# Fitting a minibinder to the PH domain of Rho GTPase-activating protein 21

A surface that mixes hydrophobic side chains, exposed backbone and charges of both signs poses a chemical problem: a binder must cover the greasy parts without leaving buried polar groups unpaired. Here that surface belongs to the PH domain of human Rho GTPase-activating protein 21, and a 76-residue minibinder meets it with two helices.

Target sequence: DAAKEGWLHFRPLVTDKGKRVGGSIRPWKQMYVVLRGHSLYLYKDKREQTTPSEEEQPISVNACLIDISYSETKRKNVFRLTTSDCECLFQAEDRDDMLAWIKTIQESSN

Starting binder: SELEIFENWLANNISYDKRLKKDIKSMKRRAKKAGKKDKKLRKKLLRKVRLGLRTVKRIKIHVKLYRAIIADLRAN

Here is the predicted structure of the unmutated complex.
């Protein structure tokens, strides 16, 4: 039932409190990400998908902005997701996986 | 195709820009109405306005970039 799932590296940039997060304070962490319906669910472990992490609420993709930044990070294959509630970065394994995630998220936003 | 992905990206950015600008206007209006009576709500709304305005600026840059990439992909 998931449109796409897999491991992504994740770094929040702006929390729902509206506070910007510095890169060195909030390092990248690996999360198992599942796009189901119109939401991205973030899990610490693939096997523990029954309860999302309390720190990482599901991210709605219904009204989201997706972009990439070639100059903002030291990492390749990174896309940015912006919603009314959050701004965060995801890193895929390679370019093709990044583009597949972007395409699938865009398709799920309608 | 890579071209299709960037075309959808451009469309997403343009659509988001239109909604965001409407949302910013609404949040400014609501912040003004909240005034001194609800300082917590006013502060939250103004913070969201500032973040939204930064996003508007980023969209402008990215729209130019995506159009250039799309033109290049169509030419080659």
């Amino acid at each position: 039932d998931a449109a796409k799932e897999g491991w992504l590296h994740f770094r929040p940039l702006v929390t729902d409190k509206g506070k910007r997060v510095g890169g060195s304070i909030r390092p990248w962490k690996q999360m198992y990400v599942v796009l189901r319906g119109h939401s991205l669910y973030l899990y610490k472990d693939k096997r523990e998908q029954t309860t999302p992490s309390e720190e990482e609420q599901p991210i709605s993709v219904n009204a989201c902005l997706i972009d990439i930044s070639y100059s903002e990070t030291k990492r390749k294959n990174v896309f940015r997701l912006t919603t009314s509630d959050c701004e965060c970065l995801f890193q895929a394994e390679d370019r093709d996986d990044m583009l597949a995630w972007i395409k699938t998220i865009q398709e799920s936003s309608n | 195709s890579e071209l299709e992905i960037f075309e959808n990206w451009l469309a997403n950015n343009i659509s988001y820009d239109k909604r965001l600008k409407k949302d910013i206007k609404s949040m400014k209006r609501r912040a003004k109405k909240a005034g001194k009576k609800d300082k917590k709500l006013r502060k939250k709304l103004l913070r969201k306005v500032r973040l939204g305005l930064r996003t508007v600026k980023r969209i402008k840059i990215h729209v130019k970039l995506y159009r250039a990439i799309i033109a290049d992909l169509r030419a080659n």

All structures and outcomes here are computed, and none has been tested experimentally. Each step makes one or two swaps in the template, meaning the best binder so far.

## Step 1: Y16K

Should Y16K be avoided?

Prediction: Yes, binding drops sharply. In the template, Y16 on helix 1 rests against target A63, C64 and L65. With lysine, the binder cannot be placed reliably, plausibly because a flexible, charged side chain suits this nonpolar patch poorly. Y16 stays.

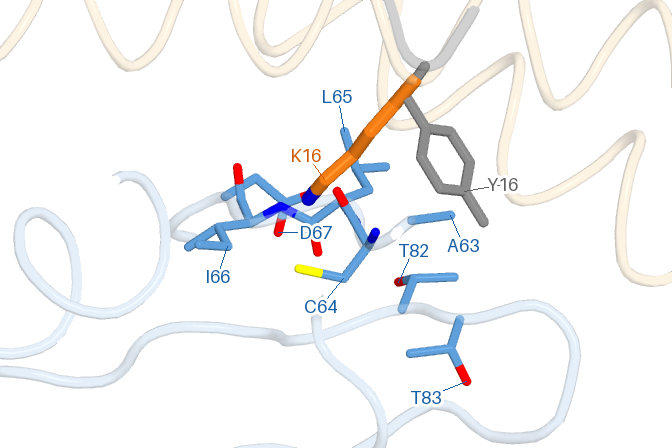
Y16K laid onto the template's pose, with the old side chain gray, the new one orange and target residues, including A63, C64 and L65, blue. Throughout, dashed lines are the polar contacts of just the one model drawn; only those that persist from model to model count as bonds in the text.

## Step 2: Y16L

Is Y16L affinity-enhancing, affinity-reducing or affinity-neutral?

Prediction: Strongly affinity-reducing. Leucine also leaves the binding geometry uncertain. Hydrophobicity alone therefore seems insufficient at target A63, C64 and L65, which may need the broad face of a ring. The swap is dropped.

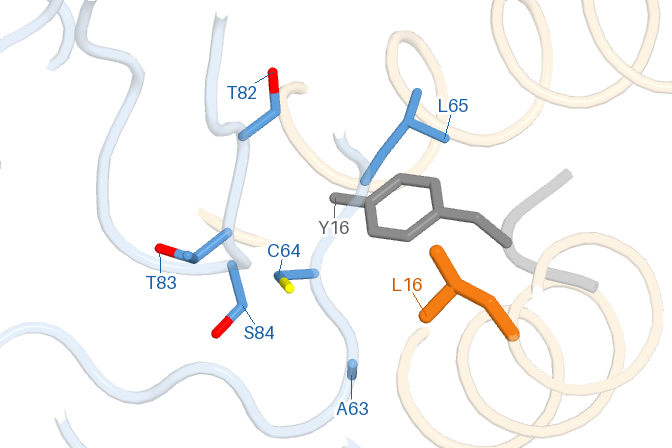
Y16L beside target A63, C64 and L65.

## Step 3: Y16F and L51R

Do Y16F and L51R give better affinity than the template has?

Prediction: No, about equal affinity. F16 covers the same target residues as tyrosine, suggesting that the ring matters more than the hydroxyl. On helix 2, L51 only grazes target V14 and G18, while R51 settles against V14. Neither swap is kept.

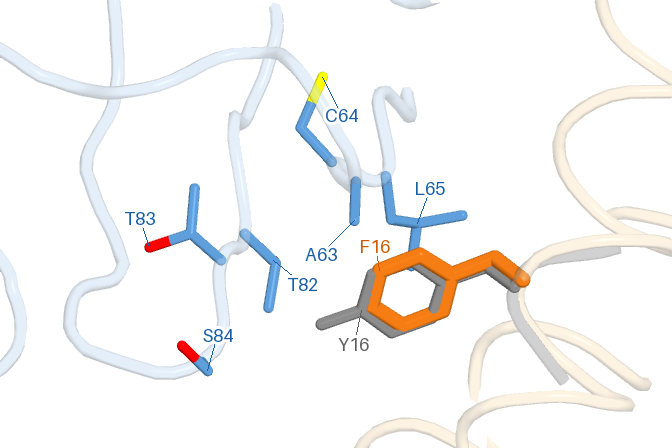
Y16F near target A63, C64 and L65.

## Step 4: I5T

Does I5T make this a weaker binder?

Prediction: Not weaker, just equivalent. I5 on helix 1 leans on target L99, whereas the smaller, polar threonine has no lasting partner. Binder E2 loses its salt bridge to target R95, and binder K48 gains one to target D85, perhaps compensating. The template stands.

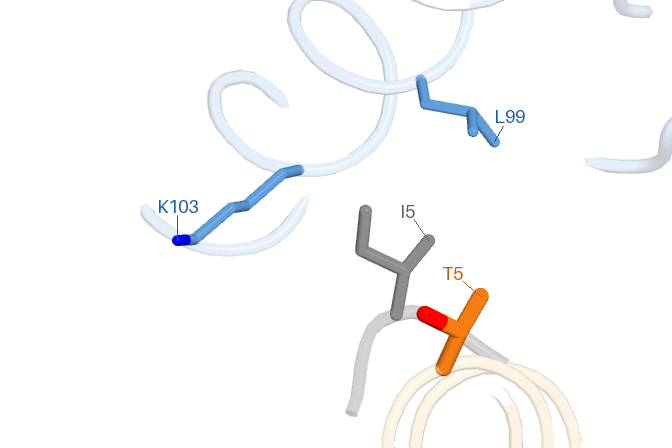
I5T with target L99 and K103.

## Step 5: L51Y

What does L51Y do to affinity?

Prediction: It leaves it about unchanged. Tyrosine replaces leucine's glancing contacts with packing against target V14 and a hydrogen bond to target E87. That bond may only repay the cost of displacing water. L51 stays.

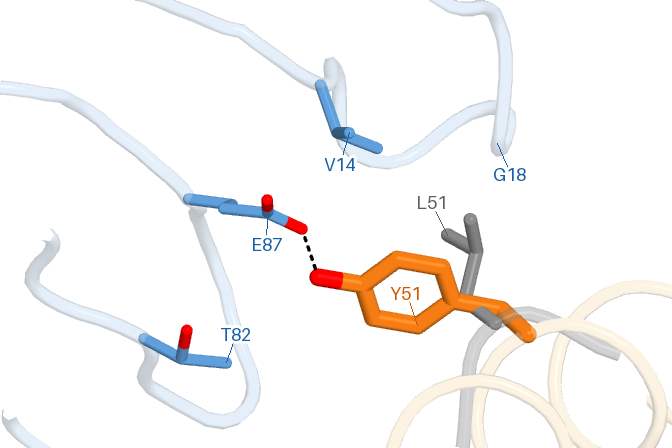
L51Y among target V14, G18, T82 and E87.

## Step 6: N12L and Y16Q

Following N12L and Y16Q, how does the binder compare with the template?

Prediction: It binds far worse, with no dependable docking arrangement. N12 on helix 1 hydrogen-bonds to the backbone of target C64 and I66, which a leucine side chain cannot do. Glutamine removes the ring at binder position 16, a loss that could suffice by itself. Both swaps are dropped.

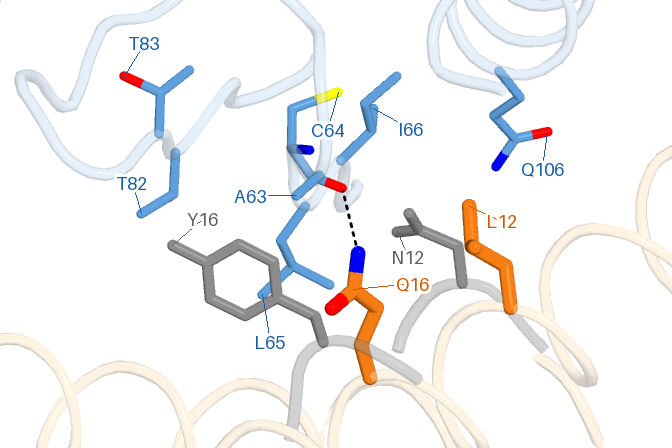
N12L and Y16Q along target A63, C64, L65 and I66.

## Step 7: N12Y and L51V

Should the pairing of N12Y and L51V be avoided?

Prediction: Yes, binding drops. Y12 keeps a hydrogen bond to the target backbone at C64 and reaches target Q106 and S109, but loses the bond to I66. V51 makes no consistent contact. The bulky tyrosine may fit the strand less well, though the two effects are not separated. The template stands.

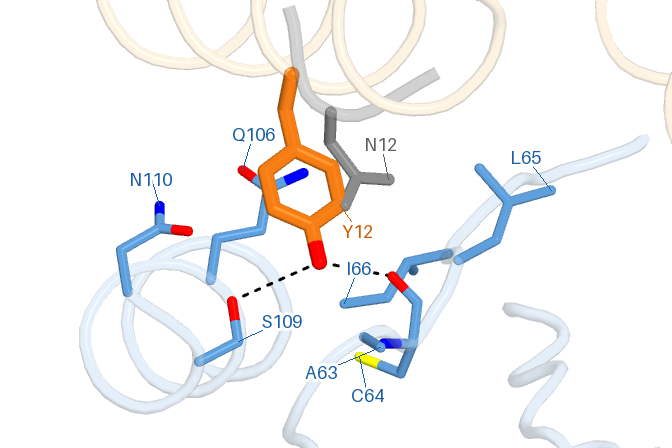
N12Y near target C64, I66, Q106 and S109.

## Step 8: L51R and R58L

Are L51R and R58L together affinity-enhancing, affinity-reducing or affinity-neutral?

Prediction: Affinity-reducing. R58 on helix 2 forms salt bridges with target D67 and E87, hydrogen-bonds to T82 and lies against R80 despite their shared charge. Leucine merely brushes R80, and new bonds from R51 to the backbone of target T83 and S84 do not compensate. Since L51R is tolerated in step 3, R58L is the likelier cause. Neither is kept.

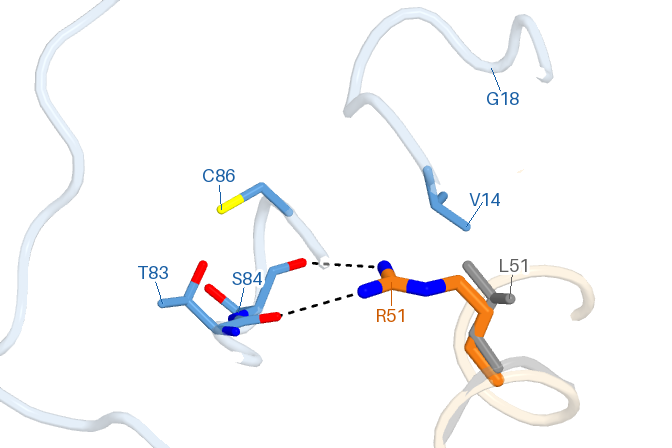
L51R near target V14, T83 and S84.

## Step 9: L51Y and H62F

Do L51Y and H62F give better affinity than the template has?

Prediction: No, about equal affinity. Y51 again hydrogen-bonds to target E87. On helix 2, F62 keeps histidine's contact with target D67 and adds I68, while binder N12 loses its bond to target I66. Either ring seems acceptable at position 62, and the template is unchanged.

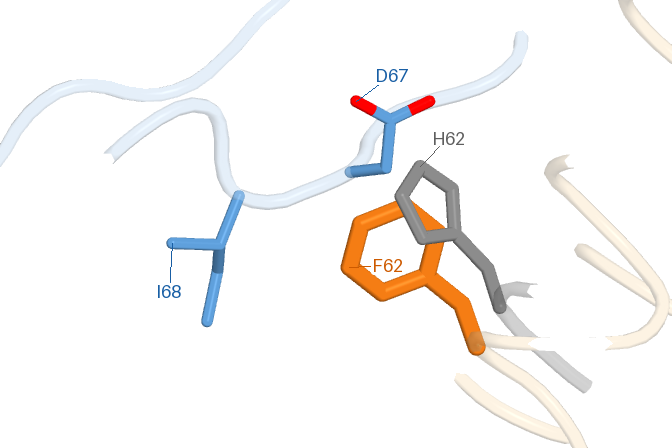
H62F beside target D67 and I68.

## Step 10: I5K and I59L

Do I5K and I59L make this a weaker binder?

Prediction: Yes, a much weaker one, without a trustworthy bound structure. In the template, I5 meets target L99, and I59 on helix 2 meets target L65. A charge beside L99, altered branching against L65, or both could be responsible. Both isoleucines stay.

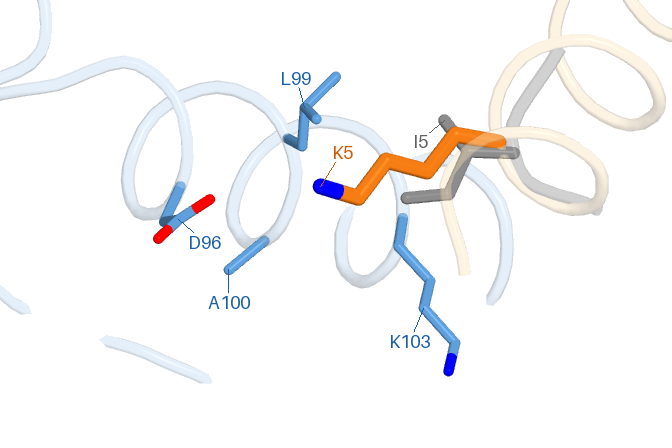
I5K laid onto the template's pose, near target D96, L99 and K103.

## Step 11: R54K and R58Q

What do R54K and R58Q do to affinity?

Prediction: They lower it. K54 on helix 2, like the arginine it replaces, sits near positively charged target R20, and it adds a salt bridge to target E87. Neutral Q58 gives up arginine's links to target D67, E87 and T82. As in step 8, losing that network is the probable cost. The pair is dropped.

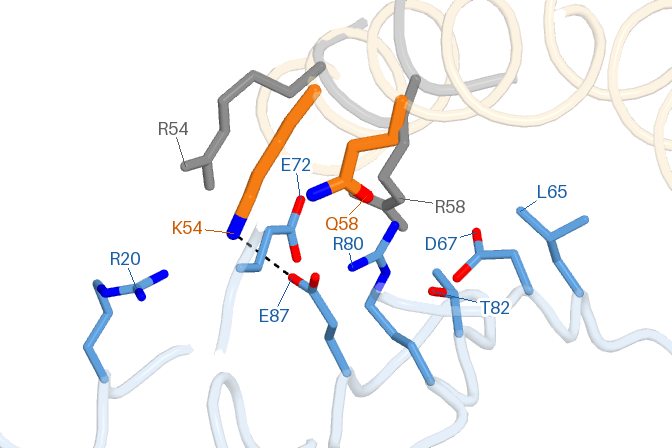
R54K and R58Q with target R20, D67, R80, T82 and E87.

## Step 12: R47Q and R54N

Following R47Q and R54N, how does the binder compare with the template?

Prediction: It binds comparably. R47 on helix 2 hydrogen-bonds to the backbone of target K17 and rests on G18, whereas glutamine only skims this loop. N54 has no regular partner but removes a positive charge near target R20. These effects may be small or may cancel. The template stands.

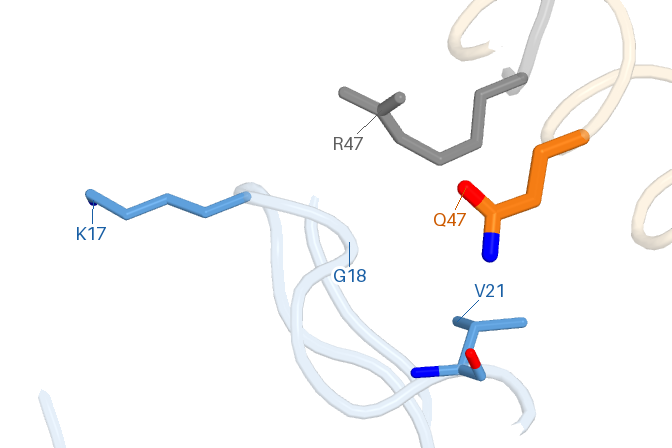
R47Q beside target K17, G18 and V21.

## Step 13: N13I and R58M

Should the pairing of N13I and R58M be avoided?

Prediction: Yes, binding drops steeply, and no reliable placement emerges. N13 on helix 1 touches target L65 and hydrogen-bonds to the backbone of I66. Isoleucine puts branched, nonpolar bulk there, while methionine cannot form the salt bridges of R58. Either could contribute, and neither is kept.

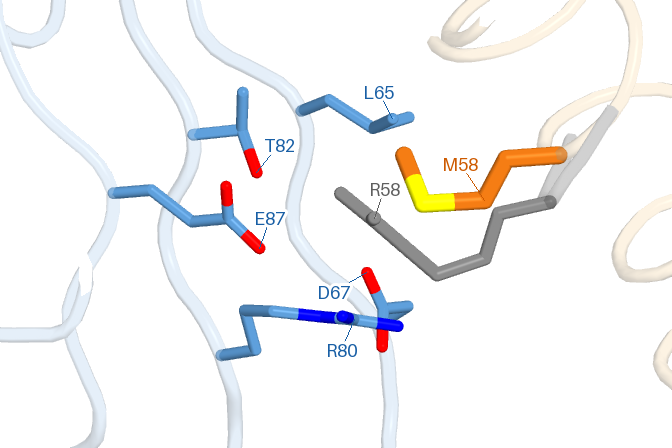
R58M among target D67, R80, T82 and E87.

## Step 14: N13A and K44T

Are N13A and K44T together affinity-enhancing, affinity-reducing or affinity-neutral?

Prediction: Affinity-enhancing. A13 gives up the bond to target I66 and only grazes target L65. On helix 2, T44 meets target K17, where K44 has no stable contact. Binder R47 and K48 also engage more of the target loop from D16 to K19, although helix 1 loses further contacts. A better seat on that loop may explain the gain, but neither swap can be credited alone. Both enter the template.

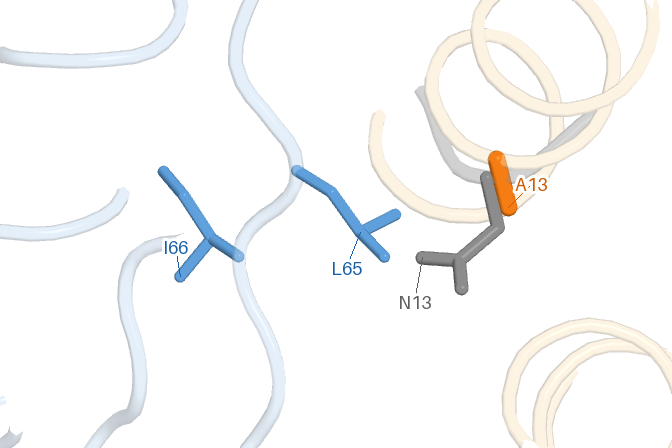
N13A beside target L65 and I66.

## Step 15: R47W and I59Y

Do R47W and I59Y give better affinity than the new template has?

Prediction: No, far poorer affinity, and the binder's position becomes uncertain. In the template, R47 lies along target K17, G18 and K19, and I59 fits against target L65. A large ring could crowd either site. Both swaps are dropped.

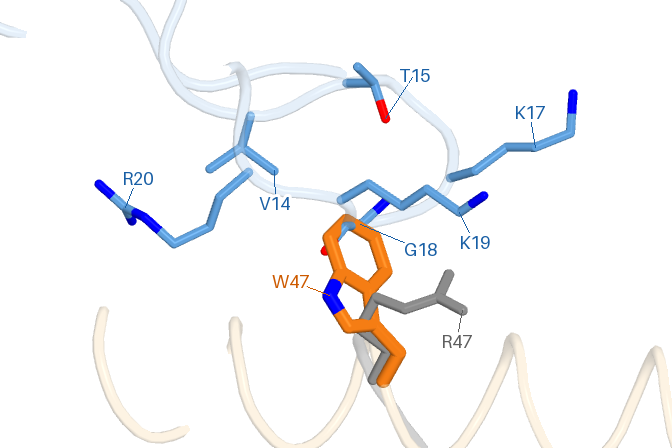
R47W laid onto the template's pose, near target K17, G18 and K19.

## Step 16: E2K

Does E2K make this a weaker binder?

Prediction: Not weaker; much stronger, in fact. E2 on helix 1 forms a salt bridge with target R95, while lysine has no persistent partner. Binder W9 trades target I66 for L99, and binder N12 regains its backbone bond to I66 and touches target L65. Helix 1 may settle more favorably without the bridge, but the contacts do not fully explain so large a gain. E2K is kept.

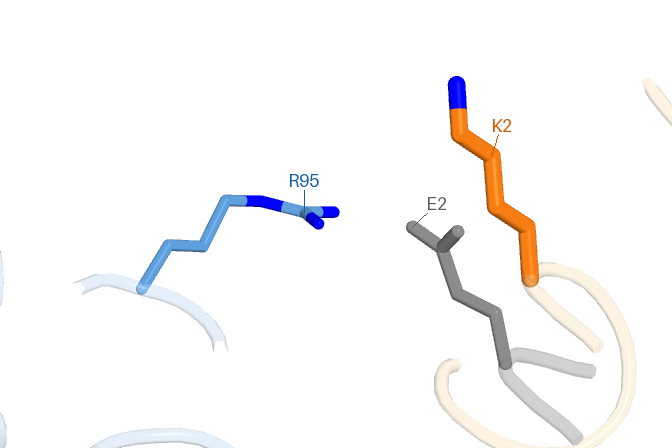
E2K with target R95.

## What the target wants from a binder

The best design carries E2K, N13A and K44T. It is predicted to bind far better than the start, through a confidently modelled interface.

Final binder: SKLEIFENWLANAISYDKRLKKDIKSMKRRAKKAGKKDKKLRKTLLRKVRLGLRTVKRIKIHVKLYRAIIADLRAN

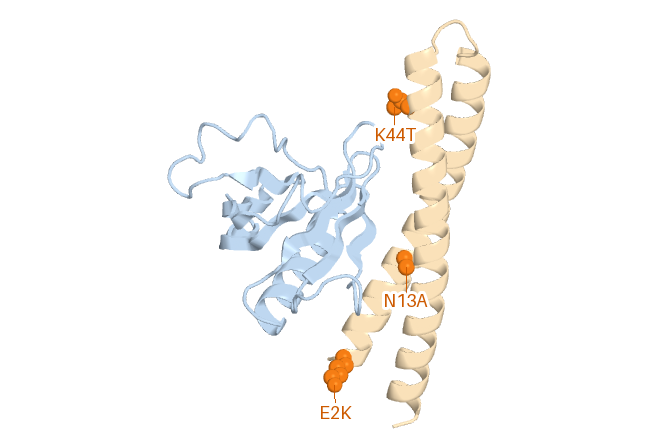
The final complex, with the target pale blue, the binder pale orange and side chains that differ from the start as orange spheres.

On binder helix 1, the predictions favor an aromatic ring at position 16, tyrosine or phenylalanine, over target A63, C64 and L65. They also favor lysine over glutamate at position 2 and, less certainly, asparagine at 12 to bond with the target backbone. W9 covers target I68, L99 and I102, though it is never varied.

On helix 2, where the evidence comes mostly from paired swaps, they favor arginine at 58 to bridge target D67 and E87, isoleucine at 59 against target L65, and threonine at 44 together with a small alanine at 13 on helix 1. Binder positions 51, 54 and 62 appear more tolerant, and extra contacts there bring no predicted gain.

The predictions argue against removing the ring at 16 or the charge at 58. They also advise caution with larger or nonpolar replacements at 12, lysine at 5, isoleucine at 13, tryptophan at 47 and changes at 59, each seen only within an unfavorable pair.